# Mutating a nanobody against the carbon monoxide dehydrogenase small chain

The starting design is a 117-residue nanobody that sits with its three binding loops, CDR1 to CDR3, against an arginine-rich face of the carbon monoxide dehydrogenase small chain. All structures and binding outcomes here are computed, and none is measured.

Target: MATVSMTVNGKAVTADIDPRTLLVQFLREQLRLTGSHVGCDTSHCGACVVHVDGRAVKSCTMLAAQADGAHVLTIEGLAANGALHPMQQAFRDHHGLQCGFCTPGMIMSAIDLVNRRGPNLDDNIIRDELKGNLCRCTGYHNVVKAVGAGARAMAAQRQQRAAE

Starting design: QVQLQESGGGLVQAGGSLRLSCKASGITINIYPMTWYRQAPGKERELVALITYEGYIETVDSVKGRFTISRDNVQNTVYLEMNNLKPEDTAVYYCNAFNYAYNEDYWGQGTQVTVSS

Folding the sequences together gives this model.
Amino acid sequence: MATVSMTVNGKAVTADIDPRTLLVQFLREQLRLTGSHVGCDTSHCGACVVHVDGRAVKSCTMLAAQADGAHVLTIEGLAANGALHPMQQAFRDHHGLQCGFCTPGMIMSAIDLVNRRGPNLDDNIIRDELKGNLCRCTGYHNVVKAVGAGARAMAAQRQQRAAE
Amino acid sequence: QVQLQESGGGLVQAGGSLRLSCKASGITINIYPMTWYRQAPGKERELVALITYEGYIETVDSVKGRFTISRDNVQNTVYLEMNNLKPEDTAVYYCNAFNYAYNEDYWGQGTQVTVSS
């Protein structure tokens, strides 16, 4: 057993776990945060993507013990005041993935892309930066359209908040 | 406690230059997109330039070629080099740290830049 401590979606968590527990298993089984999925064992989709210390990470490739002391954000932590995150809304509006299984992780990857490259994304940037996640599990052009629309919505929301 | 502190503002004649600094404490900027905004009297706060933690830069067209944003992660500081200043650049300039995954952002108090004709 190993003791791990982390902050998940703004809440402190401490648990004793088998040291070989994956971060995704910890989030789903110990914390009952089931929005992160194990979709494929080769990381071909974004089903297990979460943010660890502000960066997108495939939680199915990381031990929970490796996240000791970290701040973890999952899809469940994106909603604020009962409102969907703009990227969540864009995926819903544009039918970003056929199955809902990969959608949470792809949303998390897309938000990280905006953090890394700014909100002014064209389709080629989106394809290039997400190609490892887009090739196998999705209606590819719908995801690209959803991410583009979500990035624009994120920028518009930010400008509105900045003006207030 | 997170603080962003701007400095380097002041009064300058048209055509002059200023360098704004934004020192962060309580966070490390290495995981934050950093942005300069400005607000002229009676106007909404508008984006001037952003720099991501991977070094990607966007600059609004009205200041392209004149303003340069940069970051120094070791000093935990973001800069705005402003050259060939025009009276239209007169505003309070604000530093902002904002990660798009979070619903909270951090703002500095602002530094006044006044460009006389």
């Amino acid at each position: 057993m190993a003791t791990v401590s982390m902050t998940v979606n703004g809440k402190a968590v401490t648990a004793d776990i088998d040291p070989r527990t994956l971060l995704v298993q910890f989030l789903r089984e110990q914390l009952r945060l089931t929005g992160s999925h194990v979709g494929c064992d080769t990381s071909h989709c974004g089903a297990c993507v979460v943010h660890v210390d502000g960066r997108a990470v495939k939680s199915c490739t990381m031990l929970a013990a490796q996240a000791d002391g970290a701040h973890v954000l999952t899809i469940e932590g994106l909603a604020a005041n009962g409102a969907l995150h703009p990227m969540q809304q864009a995926f819903r509006d544009h039918h970003g993935l056929q199955c809902g299984f990969c959608t949470p992780g792809m949303i998390m990857s897309a938000i990280d892309l905006v953090n890394r490259r700014g909100p002014n994304l064209d389709d080629n940037i989106i394809r290039d930066e997400l190609k490892g996640n887009l090739c196998r599990c999705t209606g590819y052009h719908n995801v690209v359209k959803a991410v583009g629309a979500g990035a624009r919505a994120m920028a518009a929301q930010r400008q509105q908040r900045a003006a207030e | 406690q997170v603080q962003l502190q701007e400095s380097g503002g002041g009064l300058v004649q048209a055509g002059g230059s200023l360098r704004l600094s934004c020192k962060a404490s309580g966070i490390t900027i290495n995981i934050y997109p950093m942005t300069w905004y400005r607000q002229a009297p009676g106007k909404e706060r508008e984006l001037v330039a952003l720099i991501t933690y991977e070094g990607y830069i966007e600059t609004v067209d009205s200041v392209k070629g004149r303003f340069t944003i940069s970051r120094d992660n070791v000093q935990n500081t973001v800069y705005l080099e402003m050259n060939n200043l025009k009276p239209e650049d007169t505003a309070v300039y604000y530093c902002n740290a904002f990660n798009y995954a979070y619903n909270e952002d951090y703002w500095g108090q602002g530094t006044q830049v006044t460009v006389s004709s």

Numbering runs sequentially along each chain and follows no antibody scheme. CDR1 lies by the target's Arg55, on a strand, while CDR2 covers the target helix bearing Asp112, Asn115, Arg116 and Arg117. CDR3 reaches from that helix to another carrying Met154, Arg158 and Arg161. Each mutant is made from, and compared with, the best binder so far, called the working design.

## 1. Thr52Gly and Phe98Tyr

Thr52 in CDR2 rests on target residues 115 to 117 and hydrogen-bonds to the Arg116 backbone. Phe98 in CDR3 lies against the target's Arg158. With these mutations, would the complex be more or less stable?

Much less stable, by prediction. Tyr98 still meets Arg158, but Gly52 makes no lasting contact. Removing threonine's hydroxyl and methyl is the likelier cause, though the mutations are not tested separately.

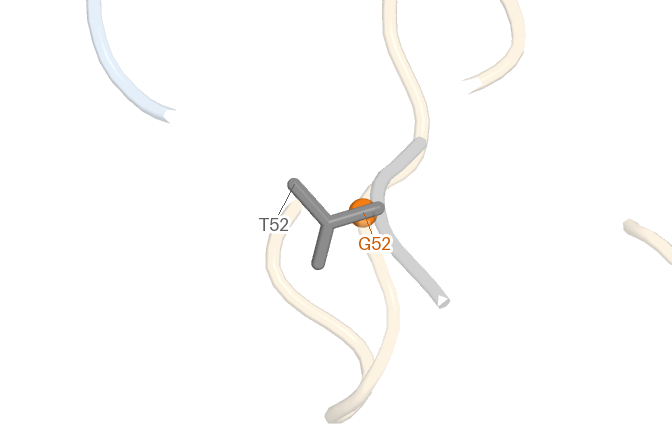
Thr52Gly, with the old binder laid onto the new pose and no target residue near enough to draw; close-ups show old side chains in gray, new ones in orange and target residues in blue. Each close-up shows one of several predicted models, with close polar atoms joined by dashes; a bond that most other predictions lack is treated as absent in the text.

## 2. Ile31Thr, Tyr53Arg and Phe98Tyr

Ile31 in CDR1 grazes target residues 53 to 55. Tyr53 in CDR2 contacts the target's Arg55, Asn115 and Arg116 and hydrogen-bonds to Asp112, while Phe98 meets Arg158. Is this mutant worth synthesizing for tighter binding?

Likely yes: it is predicted to bind better and becomes the working design. Thr31 settles against the target's Gly54, and Tyr98 stays on Arg158. Arg53 forms a salt bridge with Asp112 and hydrogen-bonds to the Gly54 backbone, which may offset the nearby positive charges of Arg55 and Arg116.

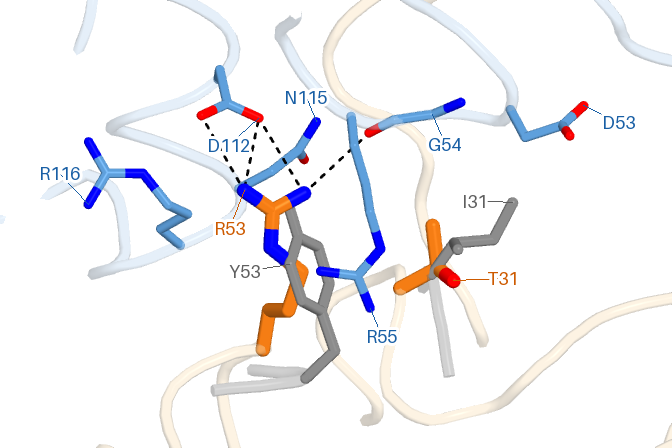
Tyr53Arg and Ile31Thr with target residues Asp53, Gly54, Arg55, Asp112, Asn115 and Arg116.

## 3. Thr52Asn and Glu54Phe

Thr52 holds the target's Arg116 backbone and touches Arg117. Its CDR2 neighbor Glu54 forms a salt bridge with Arg116. Does the mutant lose or gain affinity?

It is predicted to lose a great deal. The complex cannot be modelled with confidence, so the new contacts are unknown. Phenylalanine cannot supply the negative charge that paired with Arg116, and asparagine may fit position 52 poorly.

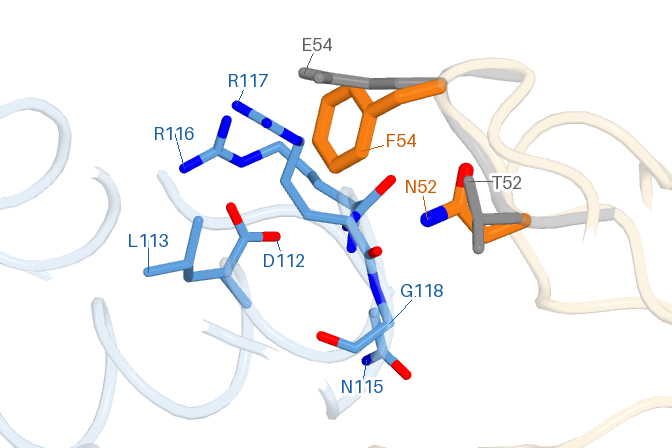
Glu54Phe and Thr52Asn laid onto the earlier design's pose, with target Asp112, Leu113 and residues 115 to 118.

## 4. Tyr32Val and Arg53His

Tyr32 in CDR1 only brushes the target's Gly54, while Arg53 pairs with Asp112. Are these mutations harmful or helpful to the complex?

Harmful, in the prediction. Val32 has no steady partner, and Thr31 slips off Gly54. His53 hydrogen-bonds to the target's Arg55 and touches Asn115 and Arg116, but the salt bridge is gone. Shorter side chains may leave both loops less well seated.

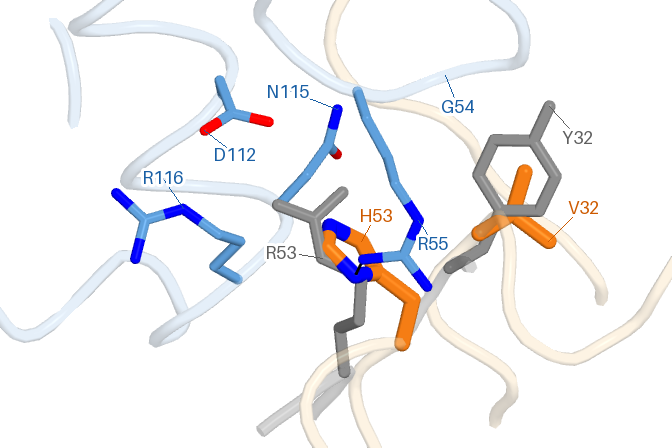
Arg53His and Tyr32Val with target Gly54, Arg55, Asp112, Asn115 and Arg116.

## 5. Asn30Gln and Ala101Arg

Asn30 in CDR1 hydrogen-bonds to the target's Arg55. Ala101 in CDR3 lightly touches the target's His51, Leu73, Leu78, His85, Ile111 and Asn115. Is the mutant a worse binder than the working design?

Yes, it is predicted to be far worse, and no reliable placement emerges. A long, charged arginine plausibly has no room in alanine's partly hydrophobic surroundings, although lengthening residue 30 could also matter.

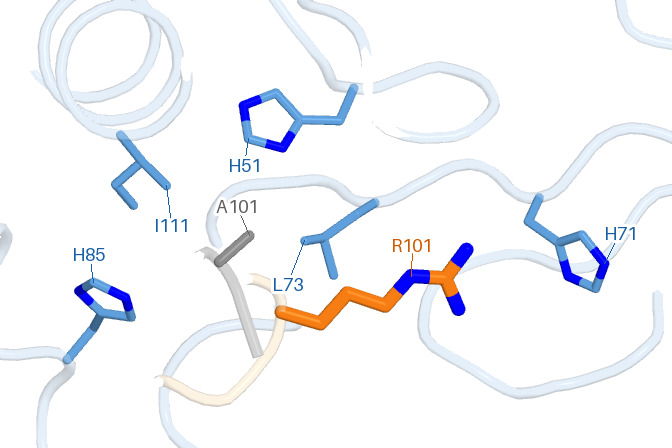
Ala101Arg with target His51, His71, Leu73, His85 and Ile111.

## 6. Glu54Asp and Tyr56Pro

Glu54 pairs with the target's Arg116, and Tyr56, also in CDR2, leans on and hydrogen-bonds to Arg117. Is this pair beneficial, detrimental or neutral?

Beneficial, as modelled, and both mutations enter the working design. Asp54 keeps the salt bridge and adds packing and a backbone hydrogen bond with Arg117, which Pro56 hardly reaches. The shorter acid may draw the loop closer, and proline may stiffen it.

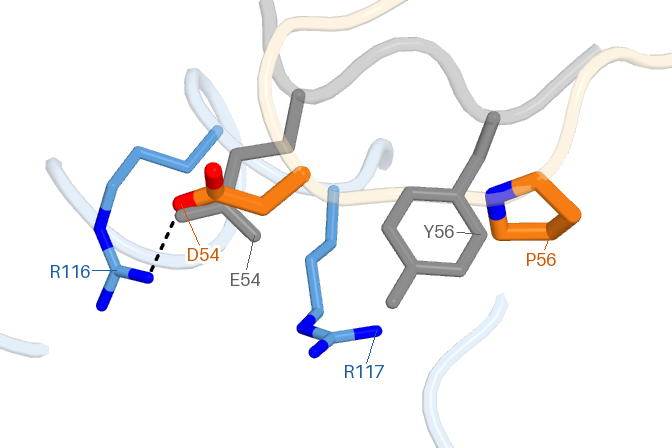
Glu54Asp and Tyr56Pro with target Arg116 and Arg117.

## 7. Thr52Ser and Asp54Glu

Thr52 and Asp54 both contact the target's Arg116 and Arg117. Would these conservative mutations make the complex more or less stable?

Less stable, according to the prediction. Ser52 still touches Arg117, but its hydrogen bond moves from the Arg116 backbone to that of the target's Gly118. Glu54 keeps the salt bridge and lets go of Arg117. This helix end seems sensitive to shape as well as charge.

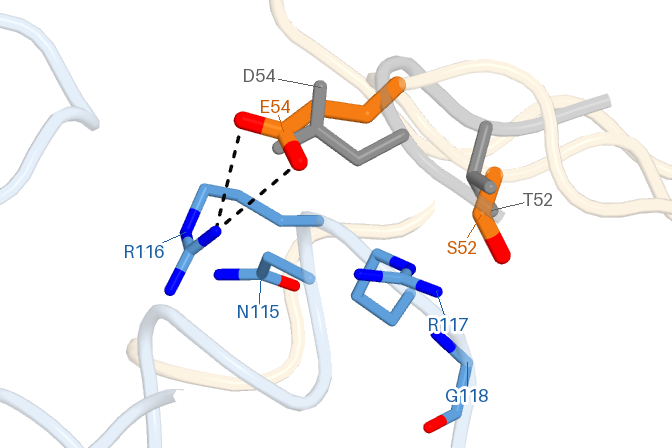
Thr52Ser and Asp54Glu with target Asn115, Arg116, Arg117 and Gly118.

## 8. Tyr102Thr and Glu104Val

In CDR3, Tyr102 rests on the target's Leu73, and Glu104 skims its Arg161. Is this mutant worth making if the goal is tighter binding?

Likely yes: predicted binding improves, and both mutations are kept. Thr102 and Val104 make only glancing contact with those same partners, so the contacts do not explain the gain. These beta-branched residues may favor a suitable loop shape.

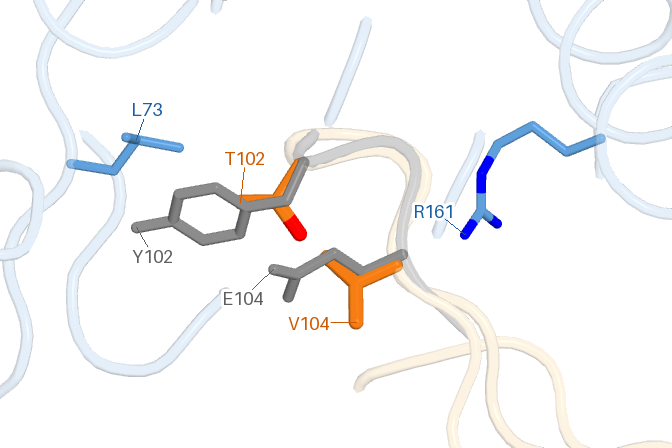
Tyr102Thr and Glu104Val with target Leu73 and Arg161.

## 9. Arg53Tyr and Tyr98Ile

Arg53 now lies against the target's Arg116, backbone bonded to backbone, without its earlier Asp112 salt bridge. Tyr98 covers the target's Arg158. Does affinity rise or fall?

Predicted affinity falls sharply. Tyr53 keeps the backbone bond and touches Arg55 and Arg116, while Ile98 still meets Arg158, so the contacts explain little. Isoleucine may be a poor substitute for an aromatic ring against arginine's flat, charged end, but either mutation could be responsible.

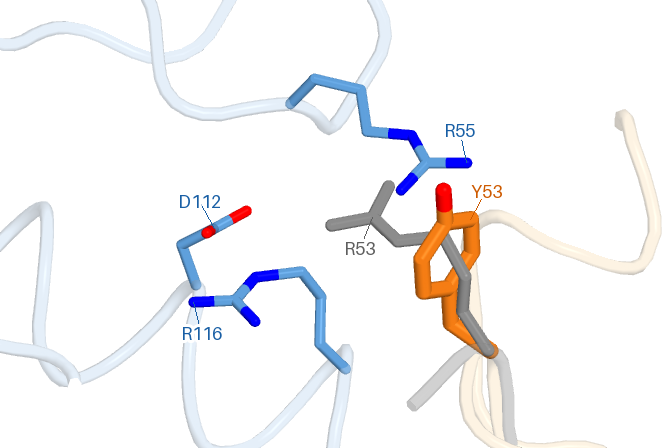
Arg53Tyr with target Arg55, Asp112 and Arg116.

## 10. Gly55Trp and Asn103Gln

The binder's Gly55, in CDR2, sits at the fringe of the target's Arg116 and Arg117. Asn103 in CDR3 hydrogen-bonds to the target's Gln157 and, through its backbone, Arg161. Do these mutations harm or help?

They are predicted to harm. Trp55 scarcely touches Arg117. Gln103 trades Gln157 for the target's His85, Pro86 and more contact with Arg161, while the binder's Tyr100 leaves Arg158. The longer amide may displace CDR3, or CDR2 may need glycine's flexibility.

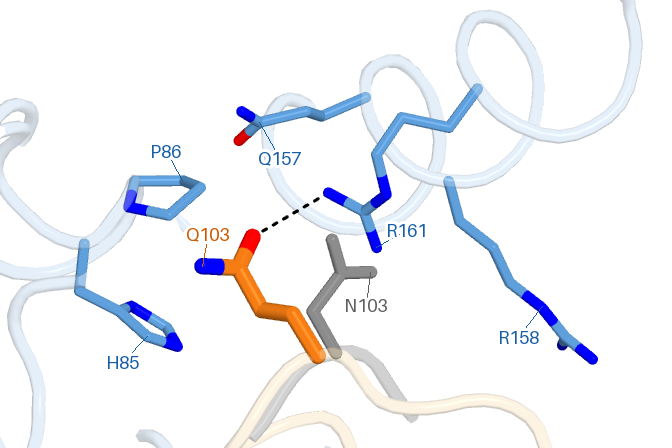
Asn103Gln with target His85, Pro86, Gln157, Arg158 and Arg161.

## 11. Tyr32Asn and Tyr100Trp

Tyr32 now rests on the target's Gly54. Tyr100 in CDR3 sits among the target's Val114, Pro119, Met154 and Arg158, its backbone bonded to His85 and Asn115. Does this mutant bind worse than the working design?

Yes, far worse by prediction. Asn32 loses hold of the target. Trp100 stays between the helices and reaches Ala155, but gives up Pro119 and the Asn115 hydrogen bond. The larger ring may shift the loop, and Tyr32 may be needed to support CDR1.

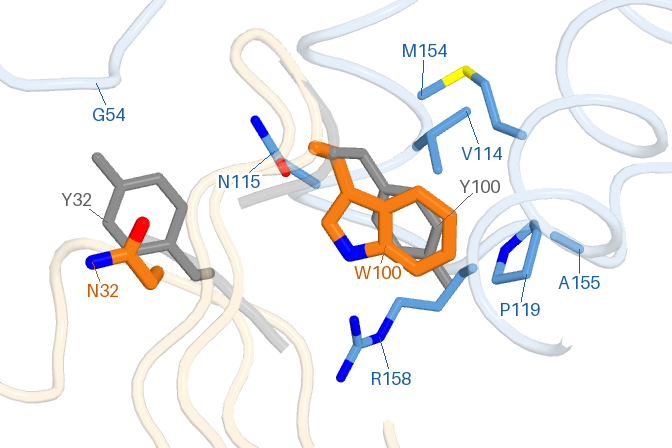
Tyr100Trp and Tyr32Asn with target Gly54, Val114, Asn115, Pro119, Met154, Ala155 and Arg158.

## 12. Asn96Tyr and Asn99Gln

In CDR3, Asn96 hydrogen-bonds to the target's Arg158, and Asn99 to its Asn115. Which label fits: beneficial, detrimental or neutral?

Neutral: predicted binding is about the same, and the working design stays. Both bonds disappear, with Tyr96 touching the target's Ala162 and Gln99 finding no steady partner. The bonds may be worth little, or new contacts, including a restored salt bridge from Arg53 to the target's Asp112, may compensate.

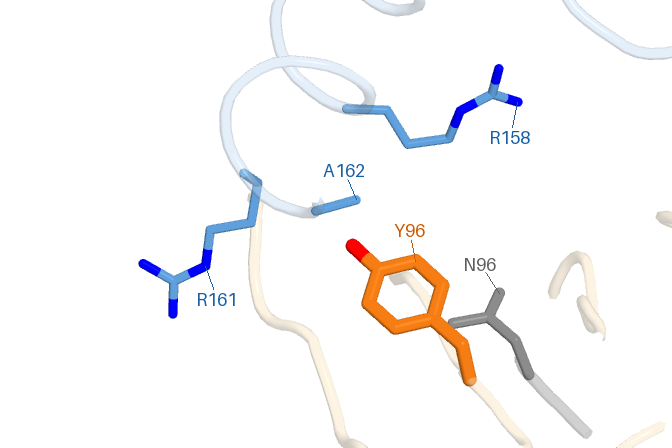
Asn96Tyr with target Arg158, Arg161 and Ala162.

## 13. Thr31Asn, Pro33Lys and Gly55Asp

In CDR1, Thr31 touches the target's Gly54 and hydrogen-bonds to Arg55, while Pro33 rests on Asn115. The binder's Gly55 has only marginal contact. Would the mutant complex be more or less stable?

It is expected to be far less stable. Asn31 stays on Gly54 and Arg55 and bonds to the target's Asp53 backbone, while Asp55 merely grazes Arg116. Lys33 leaves Asn115 and brings positive charge near Arg158. That repulsion could contribute, as could losing proline's rigidity.

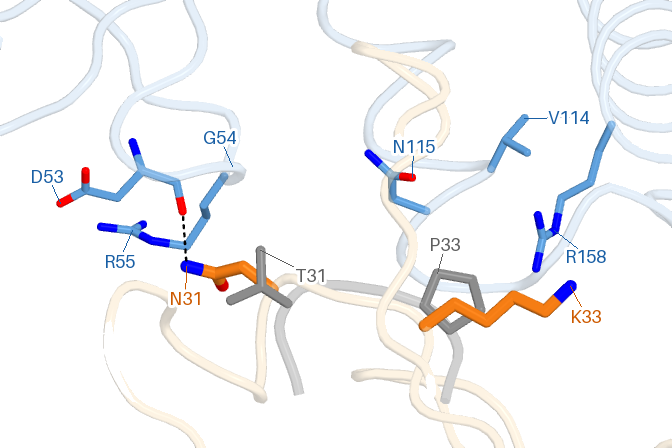
Thr31Asn and Pro33Lys with target Asp53, Gly54, Arg55, Val114, Asn115 and Arg158.

## 14. Pro33Ser and Asp105Tyr

Pro33 lies on the target's Asn115, and Asp105 in CDR3 forms salt bridges with its Arg158 and Arg161. Is this mutant worth synthesizing?

No, it is predicted to bind much worse. Ser33 exchanges Asn115 for a hydrogen bond to Arg158, and Tyr105 simply leans on Arg161. Removing the acid between these arginines is a likely cost, though proline is again lost too.

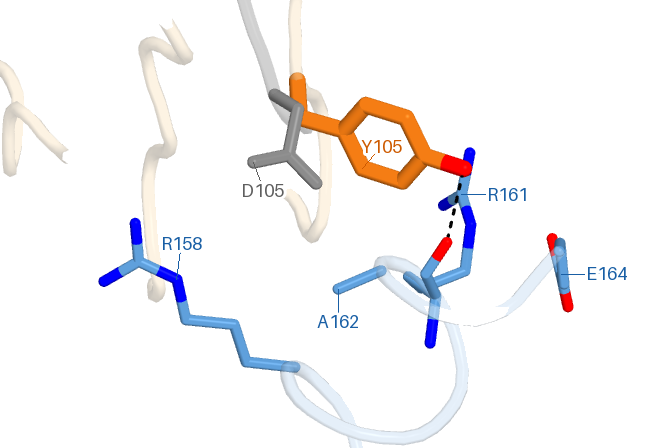
Asp105Tyr with target Arg158, Arg161, Ala162 and Glu164.

## 15. Thr102Tyr and Asn103Asp

Thr102 hardly touches the target's Leu73, while Asn103 bonds to its Gln157 and Arg161. Does the mutant lose or gain affinity?

It loses heavily in the prediction. Tyr102 returns to Leu73, and Asp103 keeps its bonds and adds a salt bridge with Arg161, so the mutated residues' contacts do not account for the loss. The binder's Ala101 loses its backbone bond to the target's His85, hinting that CDR3 shifts.

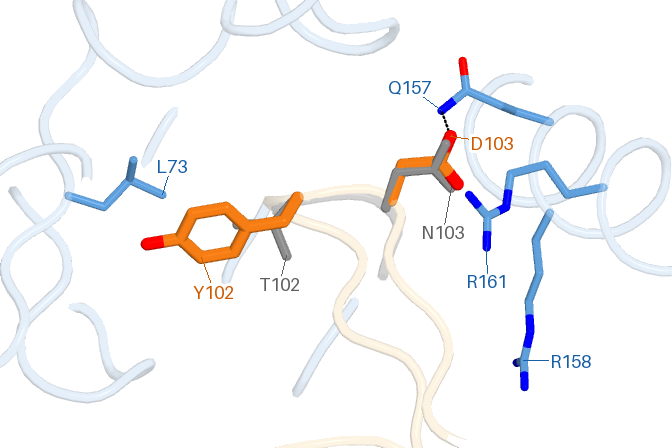
Asn103Asp and Thr102Tyr with target Leu73, Gln157, Arg158 and Arg161.

## The final design and what this target wants

The best design overall is mutant 8, which carries Ile31Thr, Tyr53Arg, Glu54Asp, Tyr56Pro, Phe98Tyr, Tyr102Thr and Glu104Val. It is predicted to bind far better than the starting design, with a confidently modelled interface.

Final design: QVQLQESGGGLVQAGGSLRLSCKASGITINTYPMTWYRQAPGKERELVALITRDGPIETVDSVKGRFTISRDNVQNTVYLEMNNLKPEDTAVYYCNAYNYATNVDYWGQGTQVTVSS

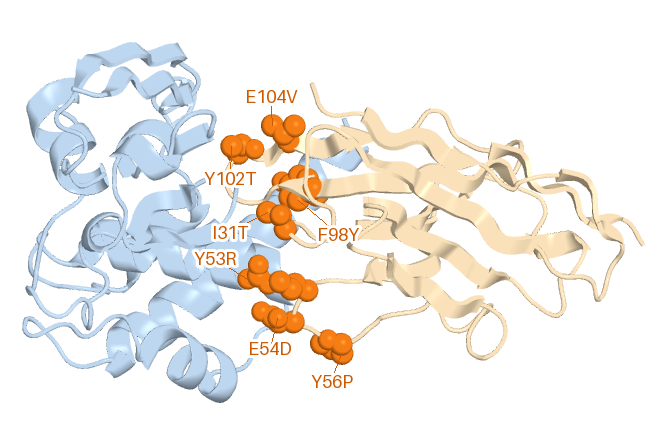
The final complex, with the target in pale blue, the binder in pale orange and side chains that differ from the start as orange spheres.

Because mutations come in groups, preferences at single positions remain inferences. The predictions favor acids facing the target's arginines at specific places: binder Asp54 at Arg116, and Asp105 at Arg158 and Arg161. In CDR2 they also favor threonine at 52 against the helix end, arginine at 53, glycine at 55 and proline at 56. In CDR1 they favor small polar residues at 30 and 31 by the target's Arg55, followed by Tyr32 and Pro33.

In CDR3, the favored pattern is an aromatic ring at 98 on the target's Arg158, tyrosine at 100 between the helices, a small residue at 101, threonine at 102, asparagine at 103 and valine at 104. Positions 96 and 99 appear more tolerant.

The predictions argue against replacing Thr52, removing the acid at 54 or 105, enlarging residues 100 and 101, or putting positive charge at 33. Extra contacts alone are a poor guide, since even a new salt bridge can accompany much weaker predicted binding.